Editing a nanobody against molybdopterin adenylyltransferase

A largely helical surface that mixes charged side chains with small nonpolar patches poses a chemical problem: a binder must cover the patches while replacing the water it strips from the charges. This site on bacterial molybdopterin adenylyltransferase was such a surface, and the binder was a 122-residue nanobody. Every structure and outcome below was computed, and none was measured.

Target sequence: MLRVGILTVSDRATAGVYEDRGGPAVRDFCEANLADHAGGWEPHSRVVPDEPPQIREAVLDLINEGCRLIIATGGTGPTARDVTPEAILPLLDKELPGFAEKMRADAWDEVPTAILARQACGVRGNALILTLPGSPKAIPQCLGAVWGAVPHCLKLIADNRPADV

Starting nanobody: QVQLVESGGGSVQAGGSLRLSCAASGSSFIIIRMGWYRQAPGKQRELVAAIIGYRTKQYADFVKGRFTISRDNAKNTVYLQMNSLKPEDTAVYYCKAYVLLLGGPLRLAKYWGQGTQVTVSS

Predicted starting complex, target first:
Amino acid sequence: MLRVGILTVSDRATAGVYEDRGGPAVRDFCEANLADHAGGWEPHSRVVPDEPPQIREAVLDLINEGCRLIIATGGTGPTARDVTPEAILPLLDKELPGFAEKMRADAWDEVPTAILARQACGVRGNALILTLPGSPKAIPQCLGAVWGAVPHCLKLIADNRPADV
Amino acid sequence: QVQLVESGGGSVQAGGSLRLSCAASGSSFIIIRMGWYRQAPGKQRELVAAIIGYRTKQYADFVKGRFTISRDNAKNTVYLQMNSLKPEDTAVYYCKAYVLLLGGPLRLAKYWGQGTQVTVSS
Repeated sequence: MLRVGILTVSDRATAGVYEDRGGPAVRDFCEANLADHAGGWEPHSRVVPDEPPQIREAVLDLINEGCRLIIATGGTGPTARDVTPEAILPLLDKELPGFAEKMRADAWDEVPTAILARQACGVRGNALILTLPGSPKAIPQCLGAVWGAVPHCLKLIADNRPADV
Repeated sequence: QVQLVESGGGSVQAGGSLRLSCAASGSSFIIIRMGWYRQAPGKQRELVAAIIGYRTKQYADFVKGRFTISRDNAKNTVYLQMNSLKPEDTAVYYCKAYVLLLGGPLRLAKYWGQGTQVTVSS
């Protein structure tokens, strides 16, 4: 059983002003690409505001629920309200900058503004943490760009001890 | 709605090559995953190759090295170049696509092509 944490970072989705489209796009991507995974998979979902303490708490809660893959969407742009990288980077035991580099490079031909994204990606304990832009169009492109590395990474870190708060 | 149109099947001698294509058409969709399955008579349908997103490729162990999957993103078309074909590759080859439908509520949809016959003779 692969548990996948799906974290939406959005003030507007948290307030109910805007329907969360990021979380469902991540779930749909996982359904398409983990449907045949041996042992199955299940989503664990959270929606939090663009506040670093709540973002960190949600990530740590998902890790404590046994999520081995955590995908956070939203808050990766360059504006003052975009704080997801700043919330996530201190949690990482090891940053894996190649994930974000590949996501941006793969998107460049289709979306030249992809270089404005500030995804933070890395590992904490036995969990791989990926951050993505919040757009439902960007989510499958970003995940697709790096998906070839995700199963292998999860295998490599499987024996790492779960991170504590 | 999305339609998948397959082409490129046929008959070939062992050691020969074929190139399959599958074009996805419709309005307001993003391809999450697209690829090829095959079904020989009396057997279950099995994965051959897939592309995830634009460029990430997966291959079944039995075809690695002989087949190459690729995608033309502008045409929403996926190709399977099949080289060094063997009689055991004889099957109906089906294109499958997972898409996000963007009109209205975001929705995952799955589509199959009608299938194209590949026959490899000794």

Numbering runs sequentially along each chain, without an antibody scheme. Each mutant was built on and compared with the template, the best design up to that point. All edits were in the binder's CDR loops.

Mutant 1. Y54R replaced a CDR2 tyrosine that lay against target E110 and Q141. With this edit, the binder was expected to bind more tightly. The arginine formed salt bridges with target D106 and E110 and hydrogen-bonded to Q141. Its long reach and broad, positively charged tip probably let it serve all three partners. This became the template.

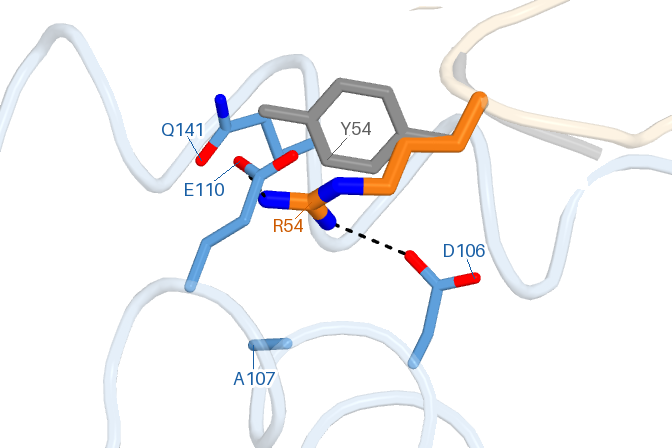
Y54R beside target D106, E110 and Q141, with the old side chain gray, the new one orange and target residues blue. In every panel, a dashed line is a polar contact in that particular model; the discussion ignores those that don't recur across predictions.

Mutant 2. G53E+Y98M changed a CDR2 glycine that grazed target G144 and a CDR3 tyrosine resting on target A32. The pair was predicted to reduce affinity sharply. The methionine still met A32 and the glutamate pressed against target P140 and Q141, but binder R54 lost its D106 salt bridge and its hold on Q141. The added side chain may have disturbed its neighbor, though the edits were not separated.

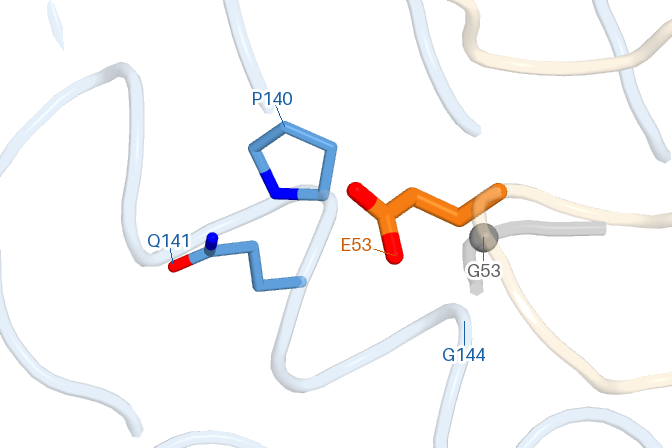
G53E near target P140, Q141 and G144.

Mutant 3. Y98R+L100I+L102I altered three CDR3 residues that touched target A32, D28, and R21 and K137, respectively. Predicted binding showed a large loss relative to the template. No reliable pose emerged, so there were no new contacts to explain it, and no single edit could be blamed.

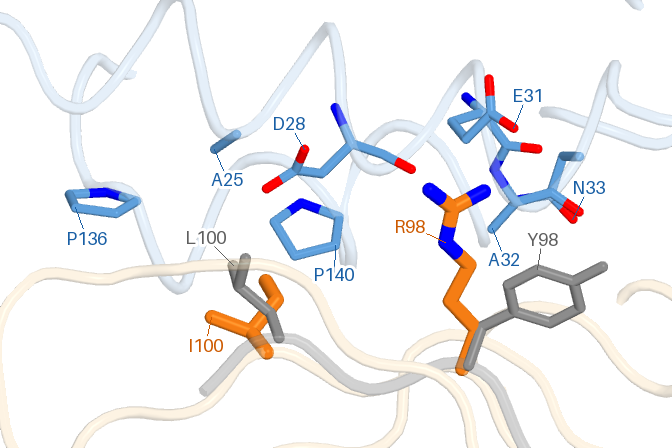
L100I and Y98R laid onto the template's pose, near target D28, E31 and A32.

Mutant 4. R54K kept the positive charge at the position linking target D106, E110 and Q141. The model indicated that the binder's grip would weaken. Lysine retained the E110 salt bridge and hydrogen-bonded to the D106 backbone, but lost the D106 salt bridge and Q141. Its smaller tip apparently could not span the same network.

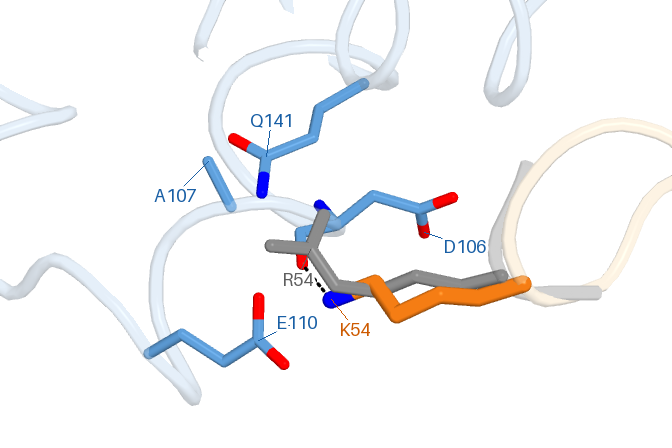
R54K among target D106, A107, E110 and Q141.

Mutant 5. R33A shortened a CDR1 arginine that hydrogen-bonded to target N33. Binding was predicted to be severely compromised, and the complex could not be modelled with confidence. This lone edit suggested that the arginine mattered greatly, perhaps through that hydrogen bond or by supporting the surrounding loops.

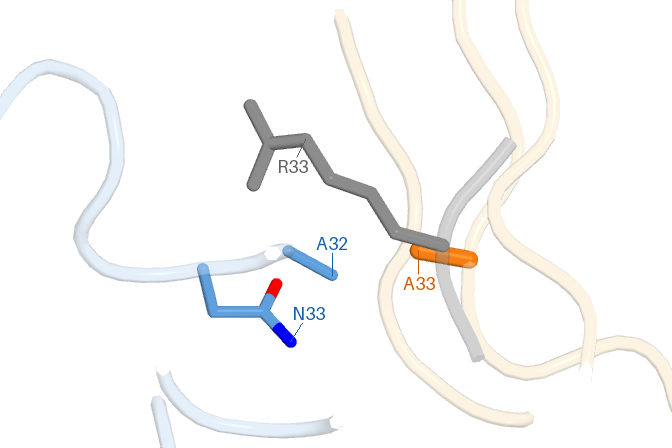
R33A laid onto the template's pose, beside target A32 and N33.

Mutant 6. R55K changed a CDR2 arginine that formed a salt bridge with target D106 while sitting near the like charge of target K102. Should the binder carry this edit, its affinity was predicted to fall. The lysine hardly reached D106, and binder R54 lost its D106 salt bridge and Q141 contacts. The adjacent arginines seemed to work as a unit.

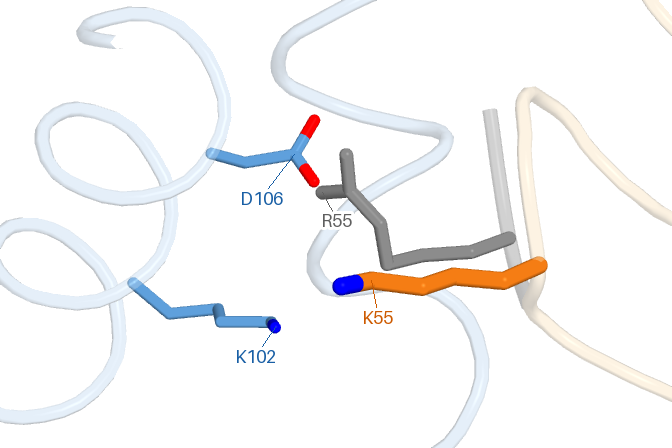
R55K beside target K102 and D106.

Mutant 7. R54L+L102Y replaced the arginine spanning target D106, E110 and Q141, and the leucine that lay on target K137 with a backbone hydrogen bond to R21. The binder was expected to bind less tightly. L54 only brushed D106, while Y102 kept K137 but lost the R21 bond. Leaving two carboxylates with a nonpolar neighbor was a plausible cost, although the tyrosine may have contributed.

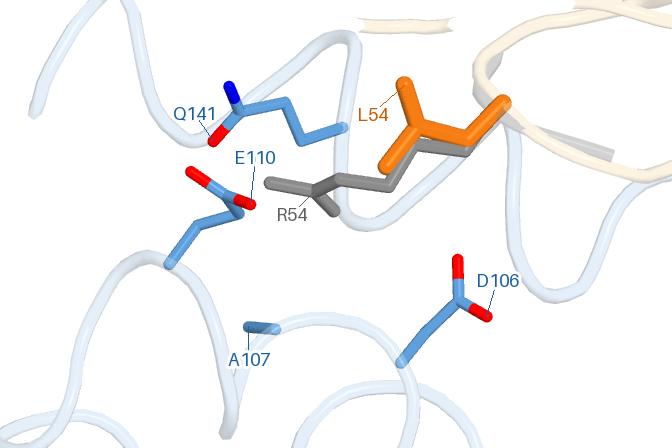
R54L among target D106, E110 and Q141.

Mutant 8. R55S+T56S shortened two CDR2 residues, one paired with target D106 and the other hydrogen-bonded to the backbone of target G144. In the model, this combination reduced affinity. S56 kept its bond and added another to the target G148 backbone, but S55 scarcely reached D106, and binder R54 lost its Q141 hydrogen bond. As with lysine at 55, the missing salt bridge was a likely cause.

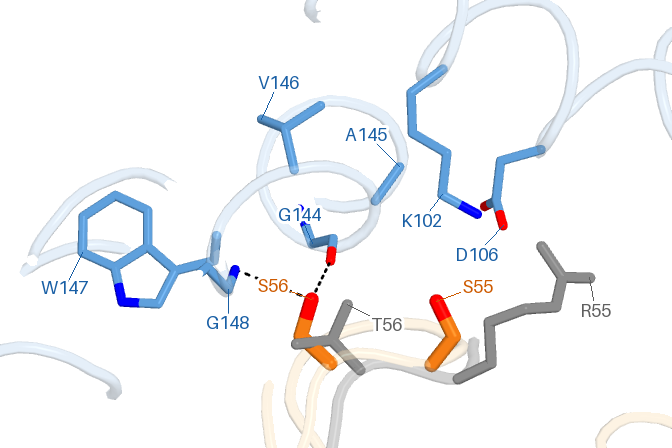
R55S and T56S near target K102, D106, G144 and G148.

Mutant 9. R107G removed a CDR3 side chain at a position only marginally in contact with target D28. The computed result was rough parity with the template, which was retained. Glycine was equally peripheral, suggesting that a charge near an acid contributes little unless the two actually pair.

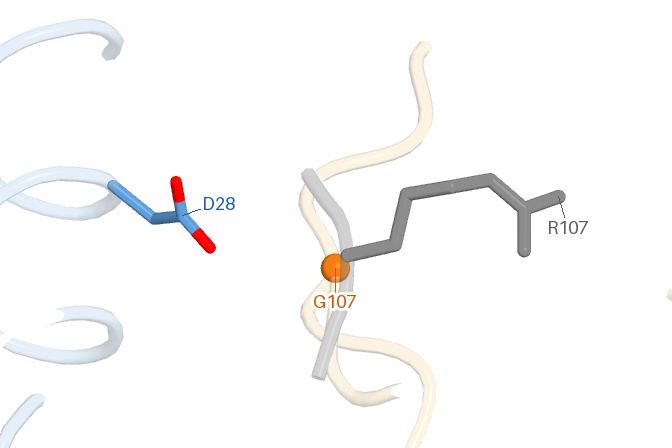
R107G near target D28.

Mutant 10. R33Q+R54K+G104S changed the binder's partner for target N33, its link to target D106, E110 and Q141, and a CDR3 glycine whose backbone bonded to target R21. Predicted binding weakened drastically, with no trustworthy pose. The result fitted the earlier losses at binder positions 33 and 54, but left the serine's effect unknown.

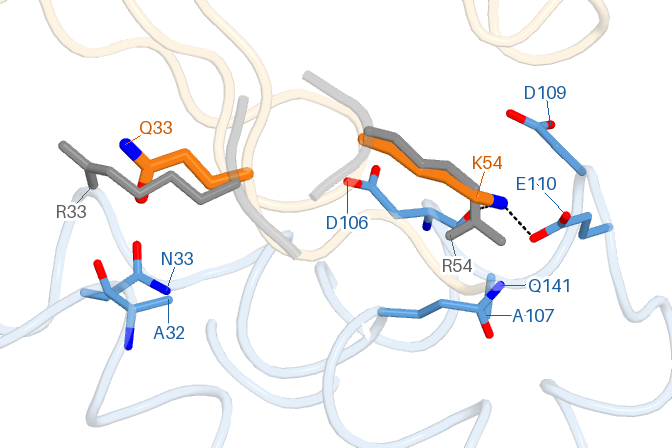
R33Q and R54K near target N33, D106, E110 and Q141.

Mutant 11. L100Q+L102F replaced two CDR3 leucines, the first against target D28, the second on target K137 and backbone-bonded to R21. Modelled binding improved. Q100 hydrogen-bonded to D28, and F102 covered target P136 as well as K137, though the R21 bond was lost. An amide probably suited the carboxylate better than a hydrocarbon did, but either edit could have supplied the gain. Both entered the template.

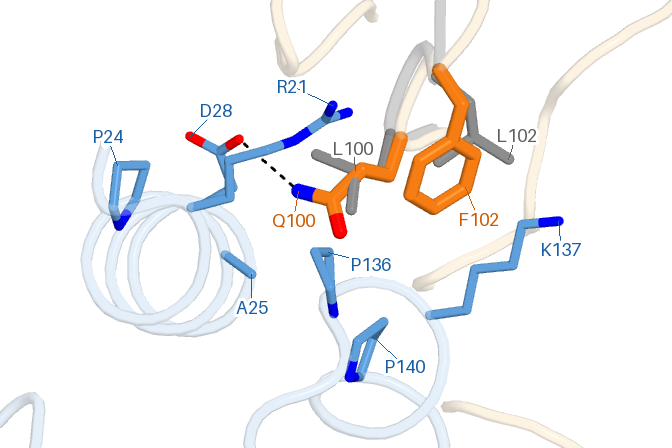
L100Q and L102F near target D28, P136 and K137.

Mutant 12. R54H put an imidazole where arginine engaged target D106, E110 and Q141. Affinity was predicted to fall steeply. Histidine made only a glancing contact with E110. Shorter and mostly uncharged at neutral pH, it was probably unable to sustain the network.

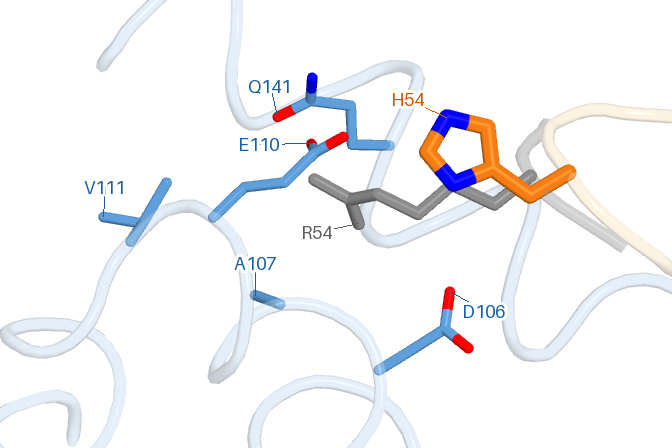
R54H among target D106, E110 and Q141.

Mutant 13. R54K returned on the newer template, where arginine still contacted target D106, E110 and Q141. The binder was again expected to bind less tightly. This time lysine formed both salt bridges, yet still missed Q141. Charge pairing alone therefore seemed insufficient to match arginine.

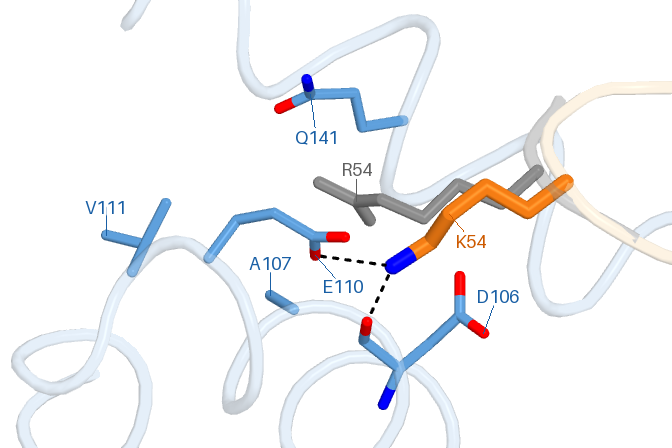
R54K beside target D106, E110, V111 and Q141.

Mutant 14. Y98W+F102L+G104Y changed three CDR3 residues: the tyrosine on target A32, the phenylalanine on target P136 and K137, and a glycine now just skimming target R21. The trio was predicted to enhance affinity. W98 stayed on A32, Y104 lay against R21, and the backbones of binder L102 and G103 both hydrogen-bonded to R21. Binder I30 also reached target P140, while binder L106 left target P24. Aromatic rings pack well against arginine, so fuller engagement of R21 may have helped, although no edit was isolated. All three were carried forward.

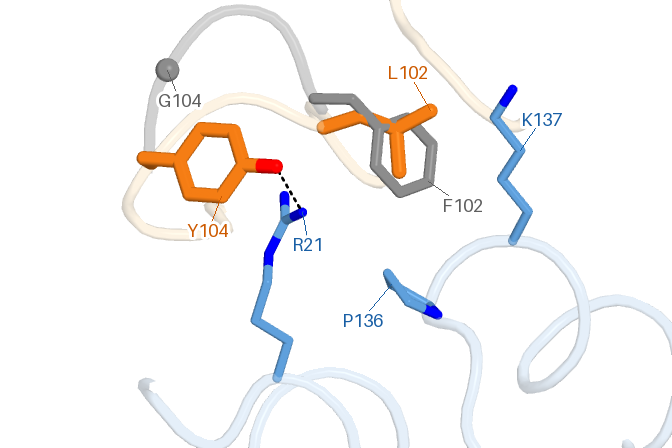
F102L and G104Y near target R21, P136 and K137.

Mutant 15. I30E+R54Y replaced a CDR1 isoleucine on target K137 and P140, and the arginine contacting target D106, A107, E110 and Q141. The computed result was a loss relative to the template. E30 left its patch to hydrogen-bond with Q141. Y54 touched A107, E110 and Q141 but formed no salt bridges. A new salt bridge from binder R55 to target D109 apparently did not compensate, consistent with the preference for arginine seen in mutant 1.

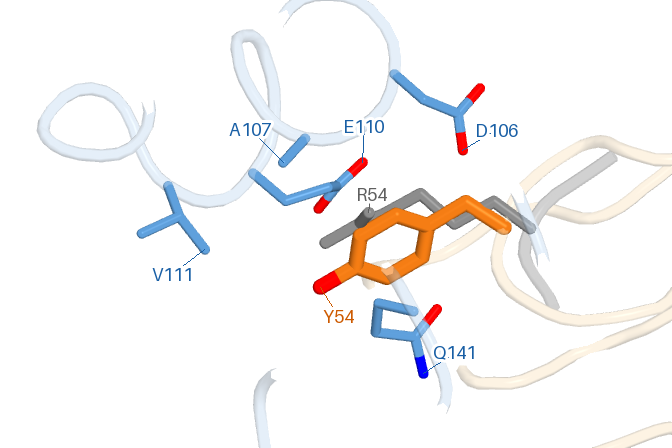
R54Y among target D106, A107, E110 and Q141.

Mutant 16. I30Q+L108K changed the isoleucine on target K137 and P140, and a CDR3 leucine that rested on target D28 and E31 and bonded to D28 through its backbone. Binding was predicted to weaken greatly. Both new residues kept their packing partners, and K108 gained an E31 salt bridge but lost the backbone bond, while binder R54 slipped off target A107. These modest shifts did not explain so large a drop, though burying two polar groups may have been costly.

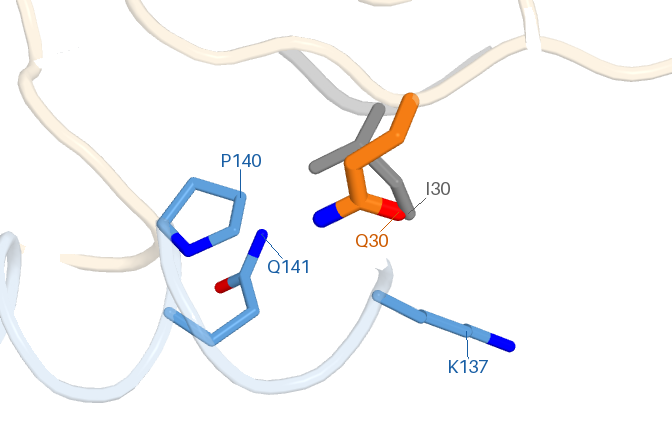
I30Q beside target K137, P140 and Q141.

The best design was mutant 14, which differed from the start by Y54R+Y98W+L100Q+G104Y, with leucine restored at 102. It had a confidently modelled interface and was predicted to bind far better than the starting nanobody.

Final sequence: QVQLVESGGGSVQAGGSLRLSCAASGSSFIIIRMGWYRQAPGKQRELVAAIIGRRTKQYADFVKGRFTISRDNAKNTVYLQMNSLKPEDTAVYYCKAWVQLLGYPLRLAKYWGQGTQVTVSS

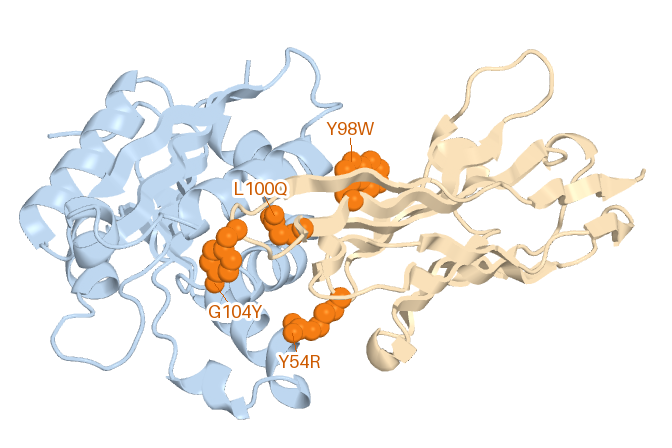
The final complex, with the target pale blue, the binder pale orange and side chains that differ from the start as orange spheres.

Against this target, the predictions most clearly favored three binder arginines: R33 facing target N33, R54 joining target D106 and E110 to Q141, and R55 sharing D106. Around them, binder I32 and I52 covered target F29, and binder T56 bonded to the target G144 backbone. In CDR3, the favored combination placed a large aromatic at 98 over target A32, an amide at 100 against target D28, and an aromatic at 104 beside target R21, with the backbone at 102 and 103 free to bond to that arginine. These CDR3 preferences came from grouped edits and were less certain individually. Binder position 107 tolerated losing its side chain.

The predictions argued against replacing any of the three arginines, and lysine was no equivalent at 54 or 55. More tentatively, they favored keeping glycine at binder position 53 and nonpolar side chains at 30 and 108, even where a polar replacement offered a new hydrogen bond or salt bridge.